Designing a minibinder against ribose-5-phosphate isomerase

An arginine on a surface loop marked one end of the binding site on this target, a ribose-5-phosphate isomerase from the Parcubacteria group. Beside it lay a hydrophobic patch with an acidic edge. All structures and binding outcomes described here came from computation rather than experiment.

Target sequence: MMIFIGSDHRGFELKRFIKNYLVSNVRAPAIDHGPAEYESHDDYVDFAQKVVEGVLEDPWQNRGILICGSGHGMEMTANKYKGIRAVLGFNIAVAQQSREHEDANVLVLPSDWLKPDEAATIVHAWLSTEYGAAERNQRRLDKLSKIEEKNFK

Starting 88-residue binder: NEAVEERRAELVESVESLLDVEDVEGLANKYLEAARSSKTEEELRAEVKKILEETGLKSKKLKKYLDTFAEFLGDAAVRYQNAIRAAQ

Modelled complex:
Amino acid sequence: MMIFIGSDHRGFELKRFIKNYLVSNVRAPAIDHGPAEYESHDDYVDFAQKVVEGVLEDPWQNRGILICGSGHGMEMTANKYKGIRAVLGFNIAVAQQSREHEDANVLVLPSDWLKPDEAATIVHAWLSTEYGAAERNQRRLDKLSKIEEKNFK
Amino acid sequence: NEAVEERRAELVESVESLLDVEDVEGLANKYLEAARSSKTEEELRAEVKKILEETGLKSKKLKKYLDTFAEFLGDAAVRYQNAIRAAQ
């Protein structure tokens, strides 16, 4: 499993905290697609694209973590890519359900609303939760995939 | 020494979690030996990167993300080396 991480300027400090958490608690480095330094004028789209492209190298196994202020822009950008299921992780329950029901491969953290320890707990729970391949979950994802095939070339 | 054994276990776990190879134990021993035999941190980090490069000759993933993996394993190896030296 490869973990890709990115942020904009508003998520920069939380990204650094989460990277250290992953090393200490998961024993896996995140591939950091930026920014390497704080830049107040950066655009979240650029970093989301790089993370998503990394996840798409093996969307079954790879995971992405995107961090910005509200999380909305990162979530919307990531979901423009076929094969990405990005979710906004407000709390542990939301993050776990996104894995269990939606087979989410990208987690978006809203840094304006999360303390570092809360965010780390959400990430841990999300990475630790397996997809529940119950018939109803798979049926709904199959319908979602048909929409993707129809609308994305 | 308890600290030495903890740092050793962390290095082994870091190799196992990062690398999917047939002989994980043999590969982990290369990093452990590098930490015991290298004189300086700079020399140890160079040896860690060399071992990783040799491991990744056929892996596009390892080759593409080499610097991140080398830093991760290098940090773990340096912590093990420091623990050994503190126990002397």

In the starting model, binder helix 1 faced that arginine, R27, while helix 4 lay across target M2, F4, V23, P29 and I31 and reached target E57. Each round mutated the parent sequence, meaning the best design so far.

Round 1 introduced F69A+F72T into helix 4. Binder F69 had rested on target M2 and P29, and F72 on V23, R27, A28 and P29. Predicted binding fell far below that of the parent sequence. No reliable complex emerged, probably because the small replacements left much of the hydrophobic patch uncovered.

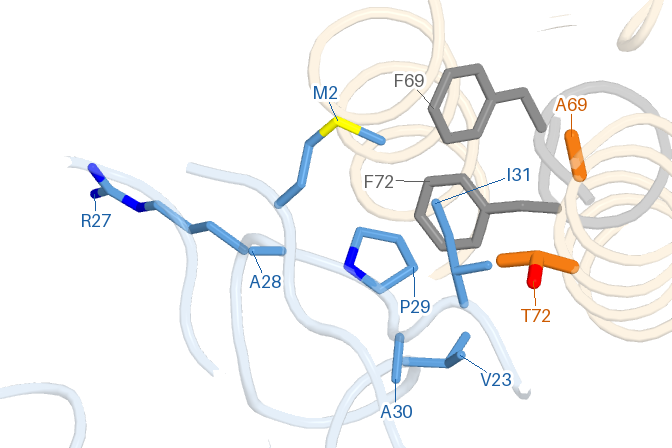
F69A+F72T near target M2, V23, R27 and P29, with old side chains in gray, new ones in orange and target residues in blue. Only one of the repeated predictions is pictured each time, with dashes for its possible hydrogen bonds; some don't hold up in repeat predictions, and the text doesn't count them.

Round 2 tested E10K+E13R+K64L. Binder E10 and E13 had formed salt bridges with target R27, and K64 with target E57. The computed verdict was strongly unfavorable. The binder could not be placed with confidence, plausibly because favorable charge pairs had vanished at both ends of the site.

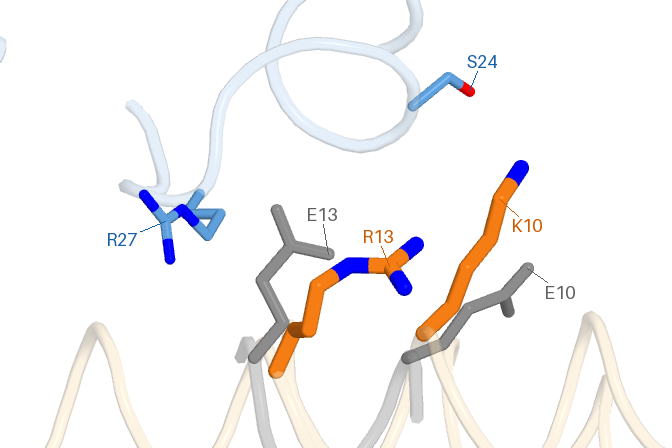
E10K and E13R beside target S24 and R27.

Round 3 combined E10D+F69Y, changing an acid paired with target R27 and a ring lying on M2 and P29. With these mutations, the complex was expected to be more stable, and they were carried forward. Binder D10 kept the salt bridge, Y69 kept the packing, and K61 gained a salt bridge to target D58. Both mutations preserved the character of the side chain, though neither could be credited separately.

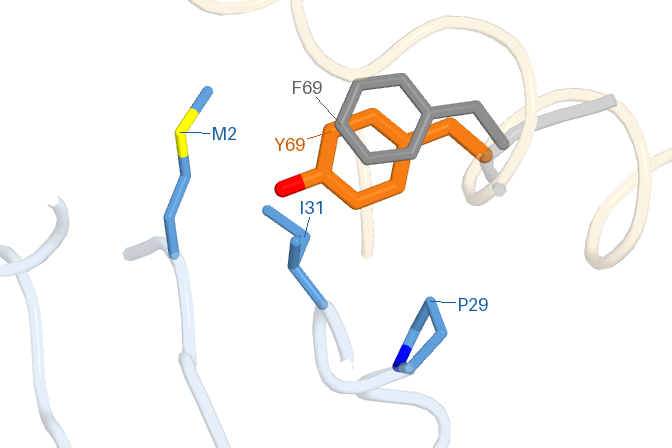
F69Y against target M2, P29 and I31.

Round 4 brought E13K+L62M. Binder E13 had been paired with target R27, while L62 in helix 4 only grazed M2. The predicted effect was to strengthen binding, so both joined the parent sequence. Binder K13 lay against R27 despite their like charges, M62 remained marginal, and Y69 lost touch with M2. These contacts did not explain the gain, but they suggested that the acid at position 13 was dispensable.

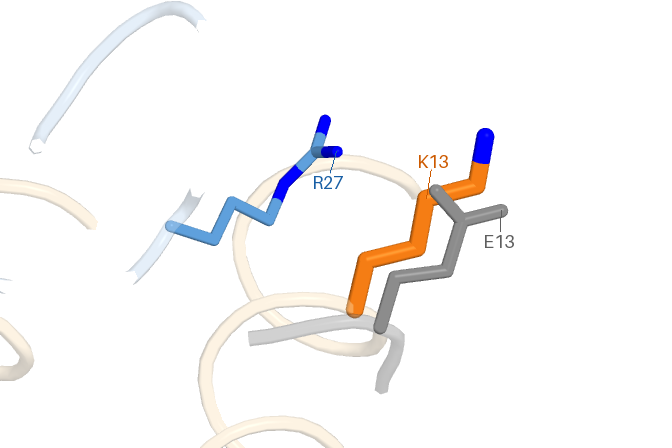
E13K next to target R27.

Round 5 applied E53S+S59E+K61N. Binder E53 in helix 3 and S59 in the following loop had no lasting target contacts, while K61 by then hydrogen-bonded to the backbone of target E57. The modelled complex was likely tighter than before, and all three mutations were retained. Binder S53 stayed clear of the target, E59 and N61 both leaned on M2, and E59 hydrogen-bonded to the backbone of M1. This added contact may have outweighed the repulsion between E59 and target D58.

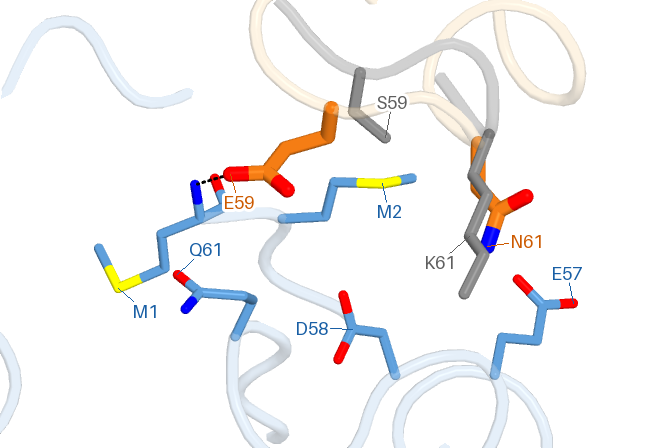
S59E and K61N near target M1, M2, E57 and D58.

Round 6 paired S14D+L32A. Binder S14 in helix 1 had only brushed target R27, and L32 in helix 2 had no steady contact. Predicted binding dropped sharply, and no dependable pose was found. Losing the leucine may have loosened the binder's fold, or the new acid may have repelled D10, one helical turn away.

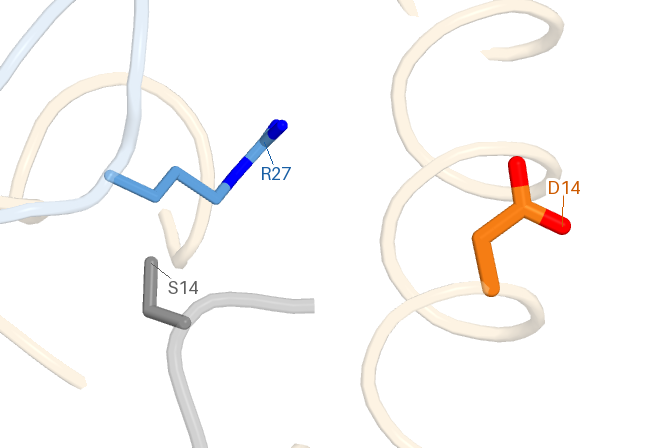
S14D beside target R27, with the variant overlaid on the parent's pose.

Round 7 examined D10Q+R79L. Binder D10 had held the salt bridge to target R27, while R79 in helix 4 did not engage the target. The prediction was strongly unfavorable. Binder Q10 merely lay against R27, and L79 made no lasting contact. Binder S14 gained a hydrogen bond to R27 and Y69 regained M2, but E59 lost its hold on M1 and M2. Leaving the arginine without an acidic partner was a likely cost.

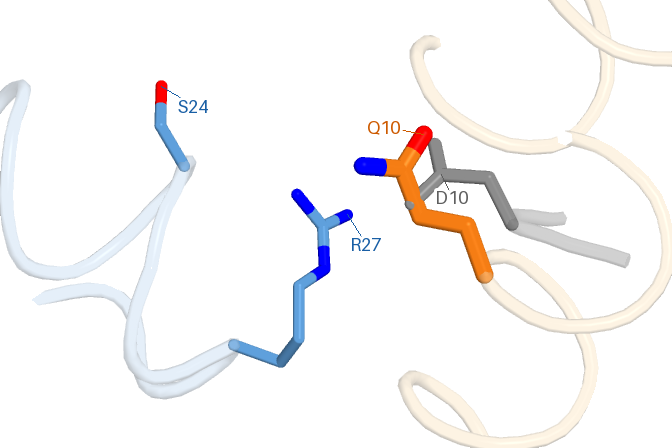
D10Q near target S24 and R27.

Round 8 introduced K13R+S17E+E59P. Binder K13 and S17 had both touched target R27, with S17 hydrogen-bonding to its backbone, and E59 had contacted M1 and M2. The resulting complex was predicted to be far less stable, and its geometry was uncertain. Glutamate may have been too large for the serine's place, or proline may have distorted the loop.

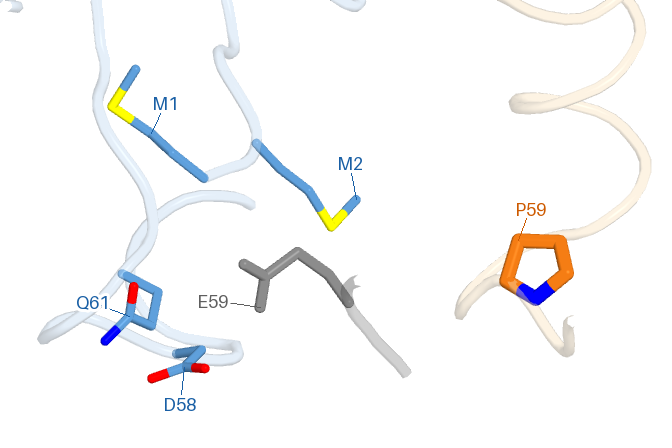
E59P near target M1, M2 and D58, with the variant overlaid on the parent's pose.

Round 9 tested D10Q+S14D+R79L, again replacing the binder's acid paired with target R27, the serine that brushed it and the unengaged R79. Together they strengthened predicted binding and entered the parent sequence. Binder D14 took over the salt bridge, Q10 only skimmed R27, and Y69 reached M2 and I31. The backbone hydrogen bonds from S17 and E59 were lost, as was the packing of K13. Since this variant differed from that of round 7 only by S14D, the aspartate accounted for the reversal, probably by restoring a partner for R27. The failure in round 6 therefore appeared to depend on L32A or on the neighboring residues.

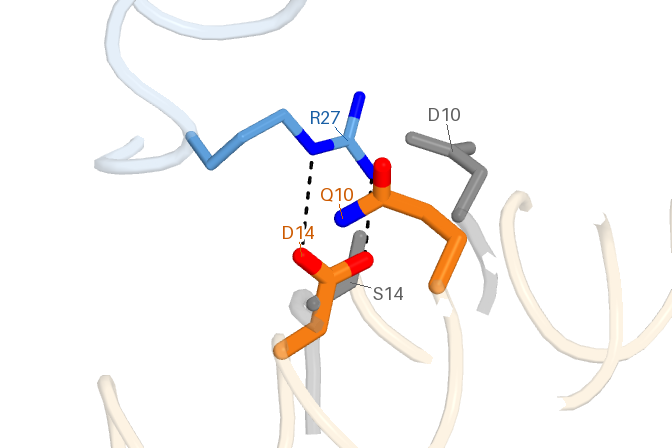
D10Q and S14D beside target R27.

Round 10 combined Q10D+D14N+T68E. Binder Q10 had skimmed target R27, D14 had paired with it, and T68 had rested on P29 and I31. The modelled complex was likely much looser than the parent's. Binder D10 restored its salt bridge, N14 hydrogen-bonded to R27, and K13 and S17 renewed their contacts there. However, E68 touched only I31, and Y65 no longer lay against target E57. Placing a charge on the hydrophobic patch may have cost more than the contacts around R27 returned.

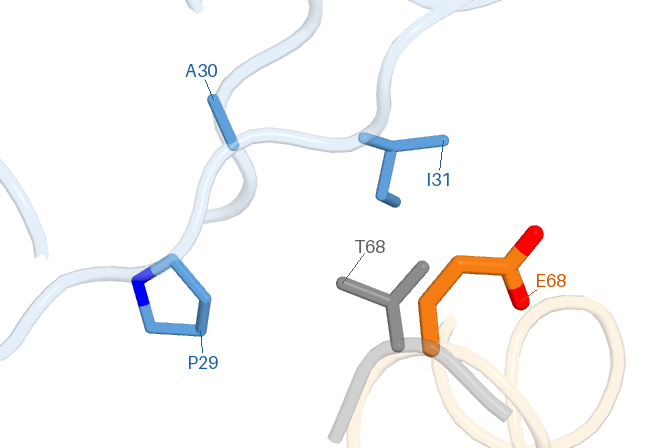
T68E over target P29, A30 and I31.

Round 11 applied K64N+Y69G. Binder K64 had paired with target E57, and Y69 had covered M2, P29 and I31. Computed binding went steeply down, with no trustworthy pose. Asparagine could not form the salt bridge, while glycine removed the ring and probably weakened the helix.

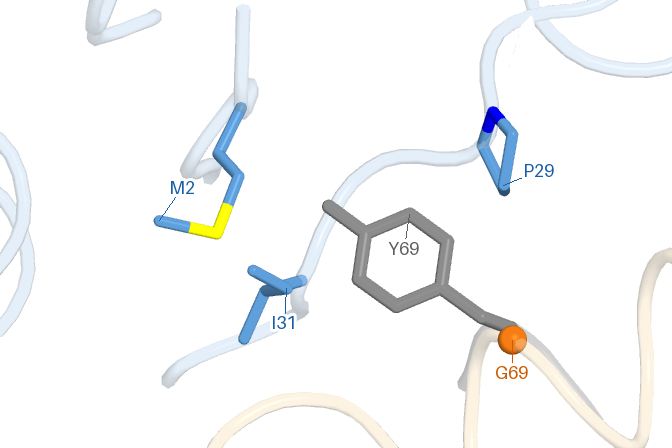
Y69G near target M2, P29 and I31, with the variant overlaid on the parent's pose.

Round 12 brought K64L+Y65F. Besides the bridge from binder K64, target E57 had received a hydrogen bond from Y65, which also lay against it and against M2, F4 and I31. The predicted verdict was strongly unfavorable, and the binder found no convincing position. Neither replacement could hydrogen-bond through its side chain, which presumably left E57 without polar partners.

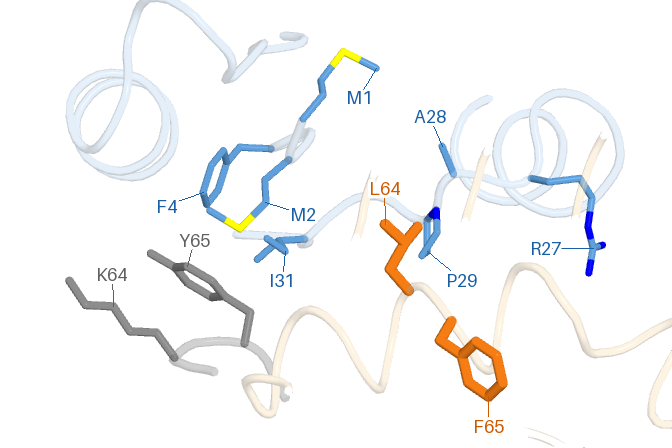
K64L+Y65F near target M2, F4 and I31, with the variant overlaid on the parent's pose.

Round 13 examined E2P+E6K+N61K. Binder E2 and E6 in helix 1 had no steady contacts, and N61 lightly touched target M2 and E57. The complex was expected to be less stable. Binder K61 pressed against both and hydrogen-bonded to the E57 backbone, but Y65 lost its packing on E57 and Y69 lost I31. The longer side chain may have disturbed the tyrosines, although the helix 1 mutations could also have contributed.

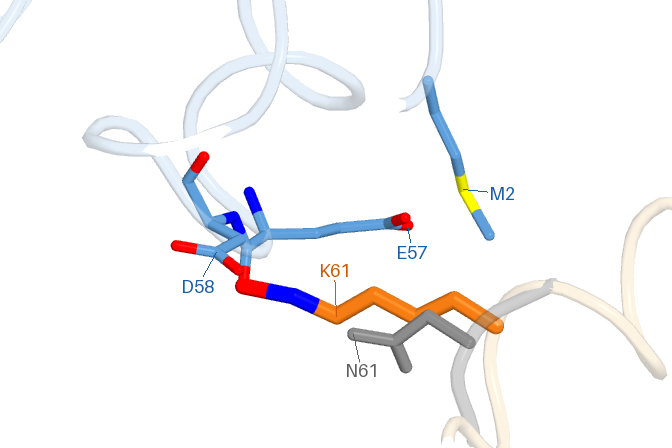
N61K beside target M2, E57 and D58.

Round 14 paired N61D+Y65F, altering the binder's light contact with target M2 and E57 and the tyrosine hydrogen-bonded to E57. The mutations greatly weakened predicted binding and left the pose unresolved. An acid near target E57 and D58 may have been repelled. The lost hydroxyl, shared with round 12, was another suspect, though it was never tested alone.

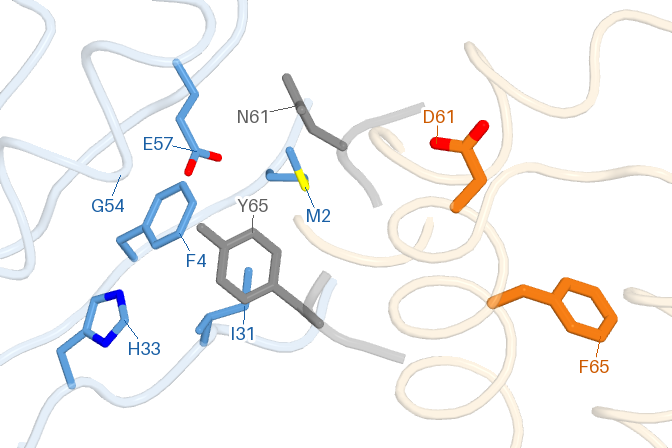
N61D+Y65F near target M2, F4, I31 and E57, with the variant overlaid on the parent's pose.

Round 15 introduced Q10P+D14G+N61H. Binder D14 had bridged to target R27, while Q10 only grazed R27 and N61 grazed M2 and E57. The computed complex was likely far looser than before. The binder shifted, leaving P10 against target N25, G14 just reaching V26 and H61 out of steady contact. The salt bridge was gone, and proline and glycine probably destabilized helix 1.

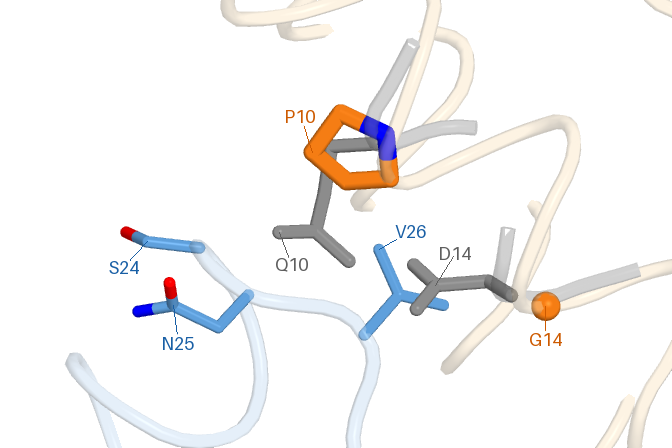
Q10P and D14G near target S24, N25 and V26, with the old binder overlaid on the new pose.

Round 16 tested Y65T+F72V. Binder Y65 had spanned target M2, F4, I31 and E57, and F72 had covered V23, R27 and P29. Predicted binding was far below the parent's, and no credible complex formed. The short, branched replacements probably could not reach across the patch, and both suit a helix poorly.

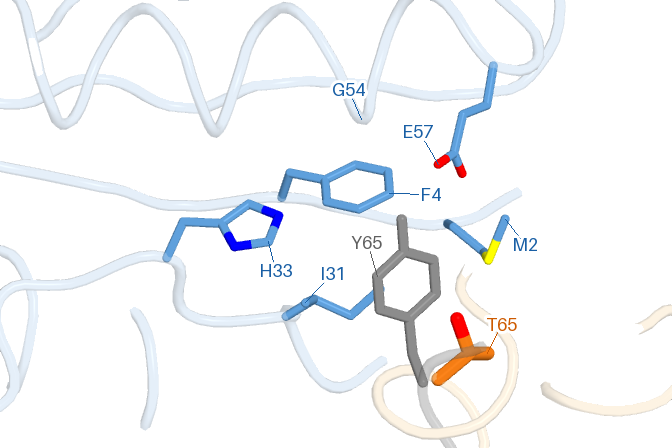
Y65T near target M2, F4, I31 and E57, with the variant overlaid on the parent's pose.

The best design was therefore that of round 9, carrying E10Q+E13K+S14D+E53S+S59E+K61N+L62M+F69Y+R79L. Its interface was modelled with confidence, and its predicted binding was far better than that of the starting binder.

Final binder sequence: NEAVEERRAQLVKDVESLLDVEDVEGLANKYLEAARSSKTEEELRAEVKKILSETGLKEKNMKKYLDTYAEFLGDAAVLYQNAIRAAQ

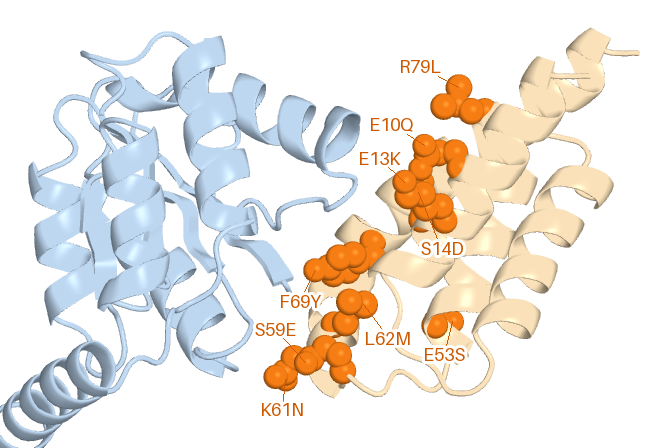
The whole final complex, with the target in pale blue, the binder in pale orange and side chains that differ from the start as orange spheres.

The predictions favored large aromatic side chains at binder positions 65, 69 and 72 to cover target M2, F4, V23, P29 and I31, with a small, uncharged threonine at 68. At the acidic edge, they favored K64 and the hydroxyl of Y65 as partners for target E57, with E59 resting on M2. Target R27 was best served by an acid on helix 1, finally aspartate at 14 alongside a neutral glutamine at 10. Although mutations were tested in groups, the predictions argued against shrinking the rings, leaving R27 or E57 unpaired, adding an acid at 61 or 68, and placing proline or glycine in the contacting helices.